# Design review: a minibinder for an Artemia PIN domain protein

The target is a PIN domain-containing protein from Artemia franciscana, possibly a single domain of it: MDLLALDIVFDTNILLKHHLQGLWKLREMAERTVVKMTFLIPQIVLTELHHFSDPELEVFARKARKYIQVLENKGTGLVIETPQDAEQANSLFESKLNDDEILKCCLLMKQRGKDVVLFSDDHMLLIKARIYSLKAFQRRTLP

The starting minibinder has 64 residues: MSPERRRFVRRRVRLAREALEEAREAGEFPDDDGDDELSEEQVEFLLDLARQLAEQIWERYFPR

The two are predicted to dock like this:
Amino acid sequence: MDLLALDIVFDTNILLKHHLQGLWKLREMAERTVVKMTFLIPQIVLTELHHFSDPELEVFARKARKYIQVLENKGTGLVIETPQDAEQANSLFESKLNDDEILKCCLLMKQRGKDVVLFSDDHMLLIKARIYSLKAFQRRTLP
Amino acid sequence: MSPERRRFVRRRVRLAREALEEAREAGEFPDDDGDDELSEEQVEFLLDLARQLAEQIWERYFPR
């Protein structure tokens, strides 16, 4: 079957700002067509969700972690990057920046033949993604 | 842009809006703190994503 299969990689702030259950609903609707969609959570994003010191951000991070656990328990549609894949991705180029670890997660999956889209509204991360020829979703500015 | 493409994308976005609104009315977006339903701003953001997905699907299956 020739489905359009997308791996959607999330930046941390998307998970903080947007209701993951709403994003999951859109995934369910996309899969009613010729689209298969997998949410991929990079290890660095999961790490960031556990380490906010700001109390307001920690509330949102806790909610995101809870929803990730619920969706992972479903056994389909959401995948957490394995530590082994994160280690392999981190060998692609040297950088300790969290943004670059997100990009490396995307690049490894693209190298493996996946159709990868980064979902972010971080301007600098999106510029970097374009440099590496990664597809990205972002909120479009309307005139 | 072809009228067929425009109709396809508009239809996918309309269906997404209807489904999100039905789910919101059914209480499918609660969270533990009880303040949770999708705001209008979040709905518009999700519909912009739905539009981008519809465009990718069209281009995959109906290339020039």

The site combines a helical face of the target, around G22, K25, L26 and M29, with strand and loop residues including L4, V35, F119 and F137. The binder meets it with two helices and their connecting loop. All structures and binding changes here are computed, not measured. Each step modifies the reference, the best design so far, and residues are the binder's unless assigned to the target.

## 1. L15F/Q42W/D48Y

L15 grazes target M29, while Q42 and D48 hydrogen-bond to the target backbone at K17 and R140, respectively. We'd expect this variant to bind more weakly than the starting design. No reliable binding pose emerges. Three new aromatic rings may crowd the interface, but none can be singled out.

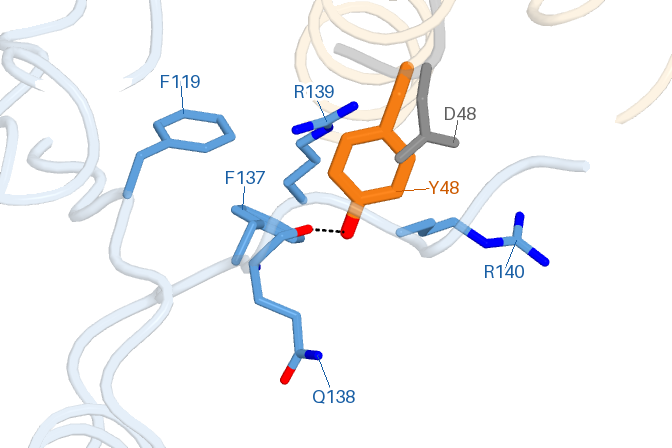
D48Y near target F137, Q138 and R140, with the old side chain gray, the new one orange and target residues blue. Each close-up shows one of several predicted models, with close polar atoms joined by dashes; the description keeps to bonds found in a majority of the models.

## 2. P30S/L38A/L46F

In the loop, P30 brushes target Q21 and Y67, and L38 brushes target H19. L46, on helix 2, rests against target G22, L23 and L26. With these substitutions, predicted binding is worse. The model cannot place the binder confidently, perhaps because phenylalanine overfills a tight space or the loop loosens.

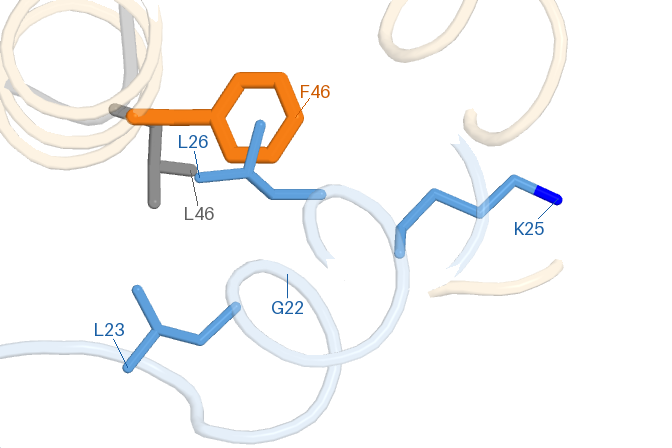
L46F beside target G22, L23 and L26.

## 3. E28L/L46I

Loop residue E28 forms a salt bridge with target K25, and L46 lies on target G22, L23 and L26. The computed verdict is detrimental. The pose is again uncertain. Leucine cannot pair with lysine, and isoleucine branches closer to the backbone than leucine, so either change could matter.

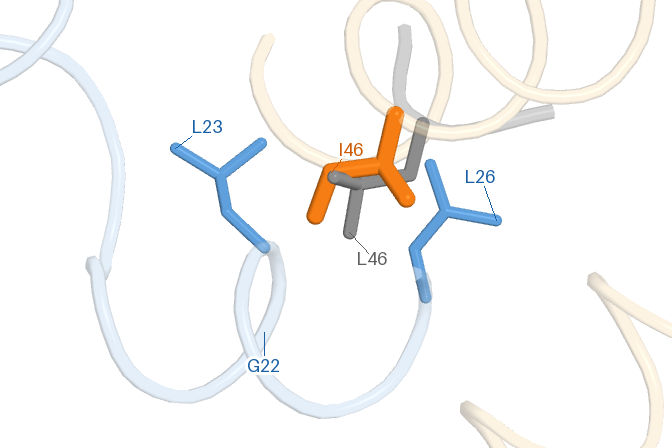
L46I beside target G22, L23 and L26.

## 4. A19F/E44A

A19, on helix 1, touches target M29; E44 has no consistent partner. The modelled association seems to hold, and the reference stays. F19 spreads over target K25, E28, M29 and R32, but L20, Q42 and L53 lose contacts, which may offset the added surface.

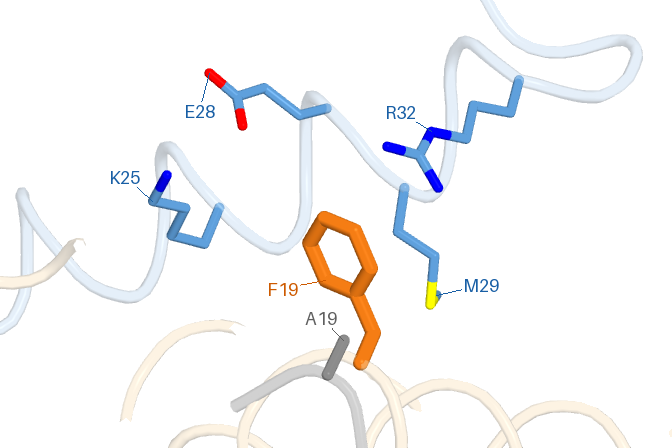
A19F with target K25, E28, M29 and R32.

## 5. E41D

E41, on helix 2, only skims target R139. I'd call E41D neutral for predicted binding, so it is not kept. Aspartate preserves the charge and the marginal contact, suggesting that length matters little here.

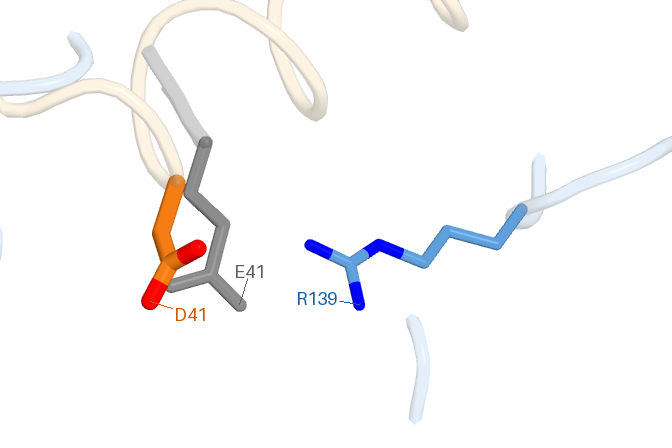
E41D near target R139.

## 6. F29E/L38E/I57E

F29 covers target Q21 and G22, L38 brushes target H19, and I57 meets target V35. We'd expect weaker binding than the reference's. No dependable pose is found. Carboxylates are costly to bury, which probably makes them poor replacements for nonpolar contacts.

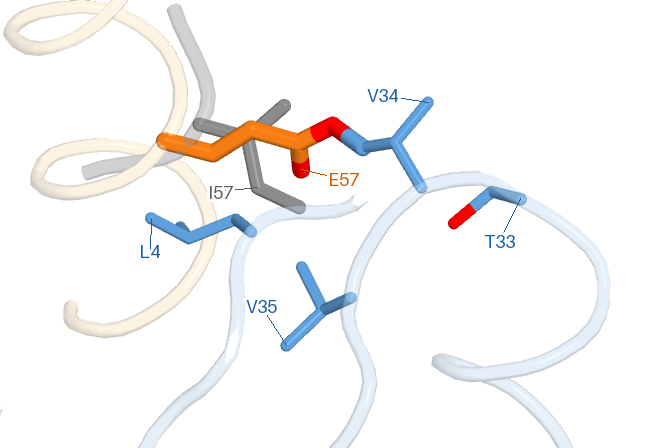
I57E near target L4, V34 and V35.

## 7. A16M/E55D

A16 contacts target M29, and E55 pairs with target R140. In the model, the variant binds about as well as the reference, which stands. M16 adds target K25 and L26, whereas D55 loses the salt bridge and F45, L46 and L53 shed some packing. Gains and losses may cancel.

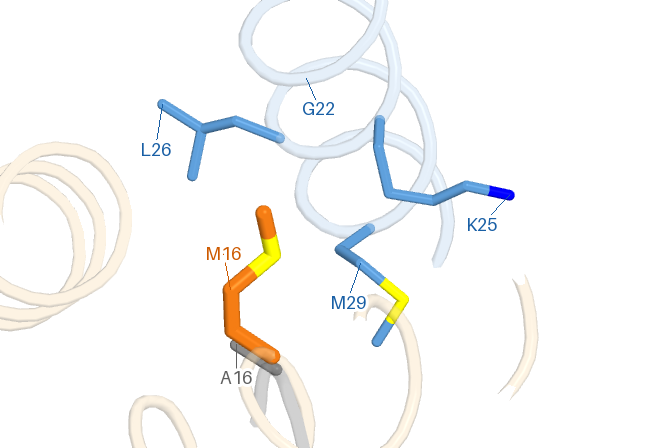
A16M with target K25, L26 and M29.

## 8. F45E/Q56H

On helix 2, F45 packs against target I14, H18, F119 and R139, and Q56 against target F137. The computed verdict is beneficial, and this variant becomes the reference.

E45 retains target H18 and forms a salt bridge with target R139. H56 contacts target L6, V117 and F137 and hydrogen-bonds to target D115, which also pairs with R60. D48 and E55 lose their polar links to target R140. Glutamate plausibly suits the basic loop, and histidine's polar ring a hydrophobic patch with an acidic edge, though their contributions are not separated.

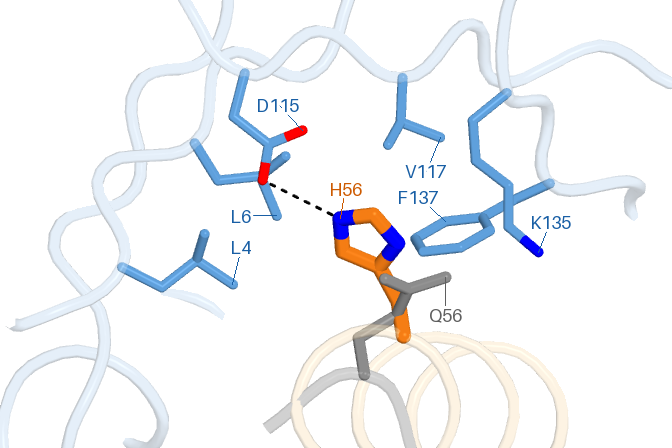
Q56H among target L6, D115, V117 and F137.

## 9. R12K/F29R/Q52E

R12 hydrogen-bonds to target T33, and F29 covers target H19, Q21 and G22. Q52 lies on target F137 and hydrogen-bonds to the backbone of target Q138. The modelled association deteriorates sharply. There is no trustworthy pose to inspect. Losing the aromatic ring at 29 or the amide donor at 52 might contribute.

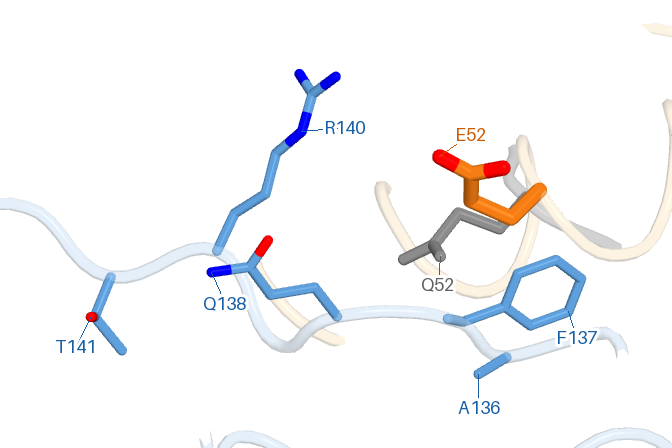
Q52E near target F137, Q138 and R140.

## 10. D48S/L49T

D48 leans on target R140, and L49 sits among target L26, F119 and F137. I'd call this pair a heavy loser for predicted binding. The binder adopts a different pose, in which neither new residue keeps a stable contact. Shrinking two neighbours together may unseat helix 2.

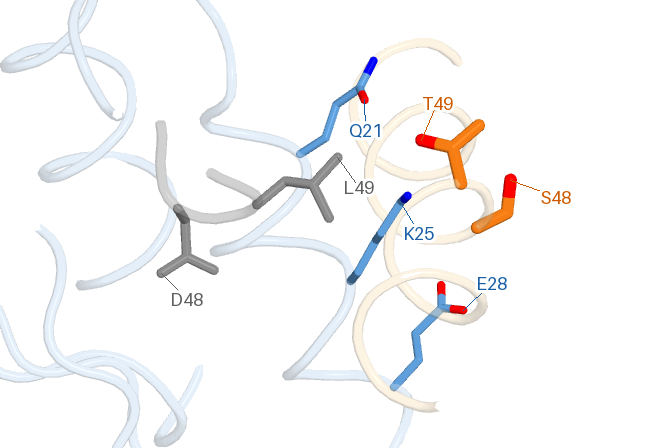
D48S/L49T, with the previous binder overlaid on the new pose and target Q21, K25 and E28 drawn.

## 11. R12F/L38I/F62L

R12 engages target T33, L38 now packs against target H19, and F62, near the C-terminus, has no regular partner. We'd expect stronger binding, so all three substitutions are carried forward.

F12 lies across target M29, A30 and T33, I38 keeps target H19, and L62 reaches target V34. Extra nonpolar coverage of this end of the target helix is a likely reason, though the credit cannot be divided.

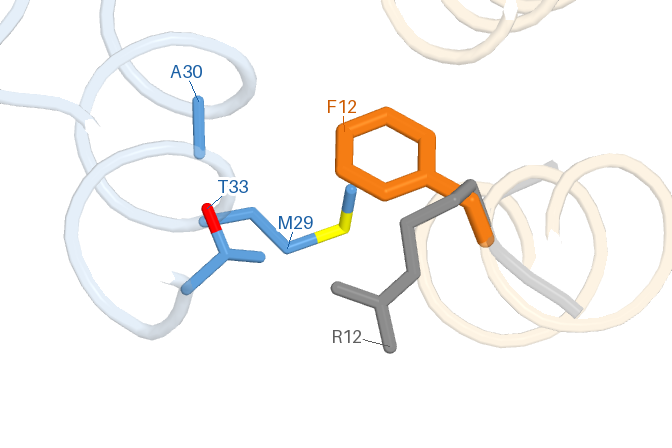
R12F against target M29, A30 and T33.

## 12. L53I/Y61Q

L53 contacts target M37 and F137. Y61 packs against target L4, V35 and D115, with hydrogen bonds to target D115 and the backbone of target A5. With this pair, the binder is predicted to bind better, and it becomes the reference.

I53 adds target L26, while Q61 keeps only target L4. Elsewhere, F8 reaches target V34 and H56 packs against target D115. A smaller residue at 61 may let the helices settle, but the contacts alone do not explain the gain.

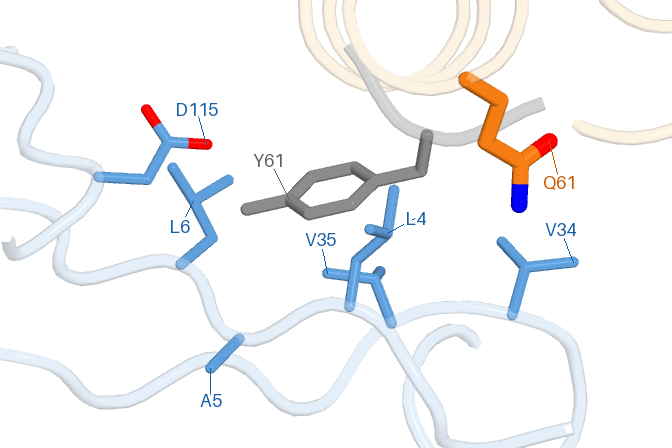
Y61Q near target L4, A5, V35 and D115.

## 13. D33N/L46N

Loop residue D33 forms a salt bridge with target R62, and L46 touches target G22 and L23. The computed verdict is detrimental. N33 loses its partner, and N46 retains only target L23. The lost charge pair and the polar amide on a nonpolar patch are both plausible causes.

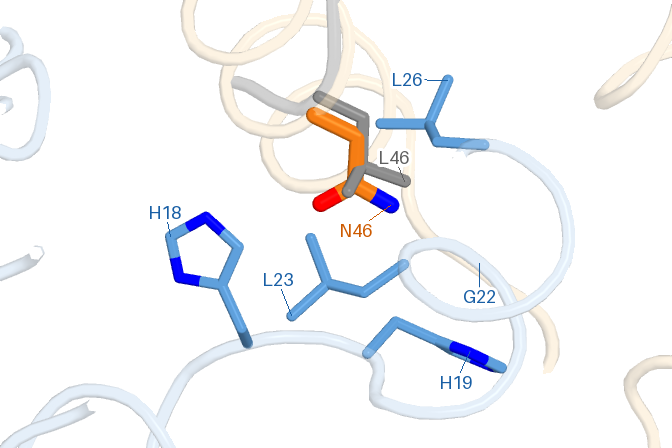
L46N near target H18, G22, L23 and L26.

## 14. A16G

A16 now makes only glancing contact with target L26 and M29. The predicted association holds, leaving the reference unchanged. G16 stays just as peripheral, so the methyl group apparently contributes little.

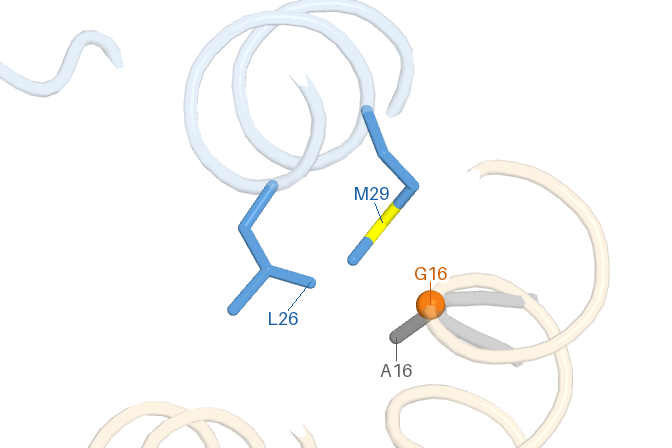
A16G near target L26 and M29.

## 15. L46N

L46, against target G22 and L23, is now changed alone. I'd call L46N a loser for predicted binding. N46 again loses target G22, and this substitution is enough to do harm without D33N. Since the phenylalanine and isoleucine variants also fared worse, albeit with other substitutions, the site may need leucine's shape as well as its hydrophobicity.

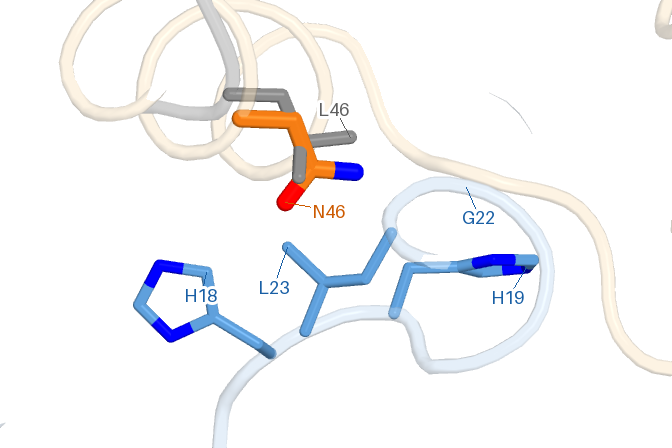
L46N beside target H19, G22 and L23.

## 16. A16T/E28M

A16 skims target L26 and M29, and E28 pairs with target K25. We'd expect binding to fall below the reference's. T16 gains packing on target L26, but M28 merely grazes target Q21 and K25. Position 16 tolerated both methionine and glycine, so the missing salt bridge is the likelier cause, consistent with step 3.

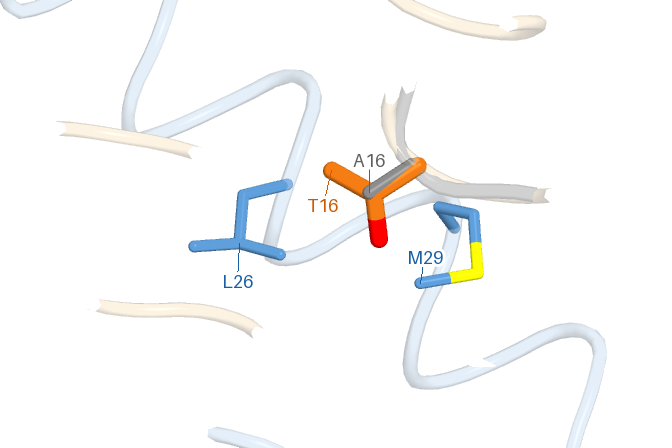
A16T near target L26 and M29.

## 17. L49T

L49 occupies the space between target L26, F119 and F137. In the model, the threonine variant binds better and becomes the reference.

T49 gives up target F137 but keeps L26 and F119, adds L23 and hydrogen-bonds to H18, all on the target. Threonine probably fits because it offers both a methyl group and a hydroxyl. The setback in step 10 may therefore reflect D48S, the pairing of the two, or the earlier background.

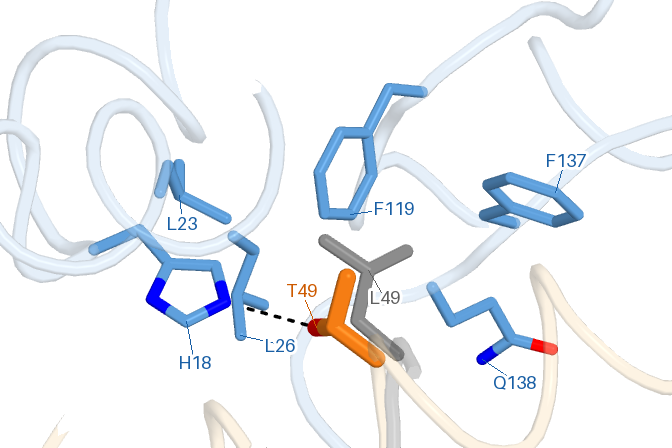
L49T among target H18, L23, L26 and F119.

## What the predictions favor

The best design carries R12F/L38I/F45E/L49T/L53I/Q56H/Y61Q/F62L. It has a confidently modelled interface and far better predicted binding than the start: MSPERRRFVRRFVRLAREALEEAREAGEFPDDDGDDEISEEQVEELLDTARQIAEHIWERQLPR

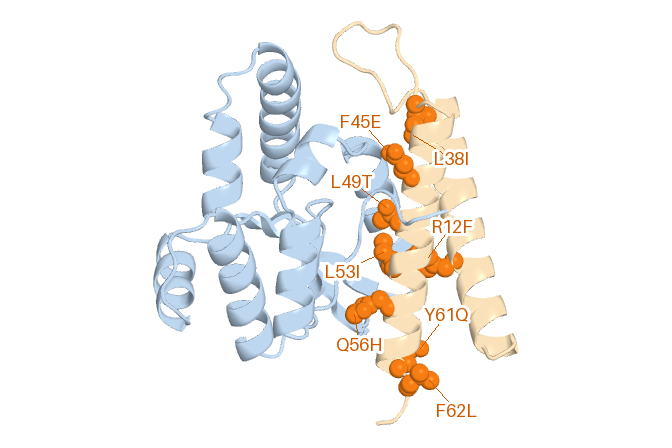
The final complex, with the target pale blue, the binder pale orange and substituted side chains as orange spheres.

The predictions favor a mostly nonpolar core along helix 2: leucine at 46 against target G22 and L23, isoleucine at 53 on target M37 and F137, and a hydrophobic residue at 57 on target V35. Within it, threonine at 49 can hydrogen-bond to target H18, and histidine at 56 to target D115. Aromatic rings at 12 and 29 cover the target helix near M29 and G22, respectively.

Around the core, they favor complementary charges: E28, D32 and E45 facing target K25, R62 and R139, and R60 facing target D115. Q52 supplies an amide for the backbone of target Q138. Positions 16 and 41 appear forgiving.

The clearest thing to avoid is asparagine at 46. On the weaker evidence of combined substitutions, also avoid other replacements for L46, charges at 29 or 57, loss of the acid at 28, and shrinking 48 and 49 together. Extra bulk at 16 or 19 adds contacts, but those variants show no predicted benefit.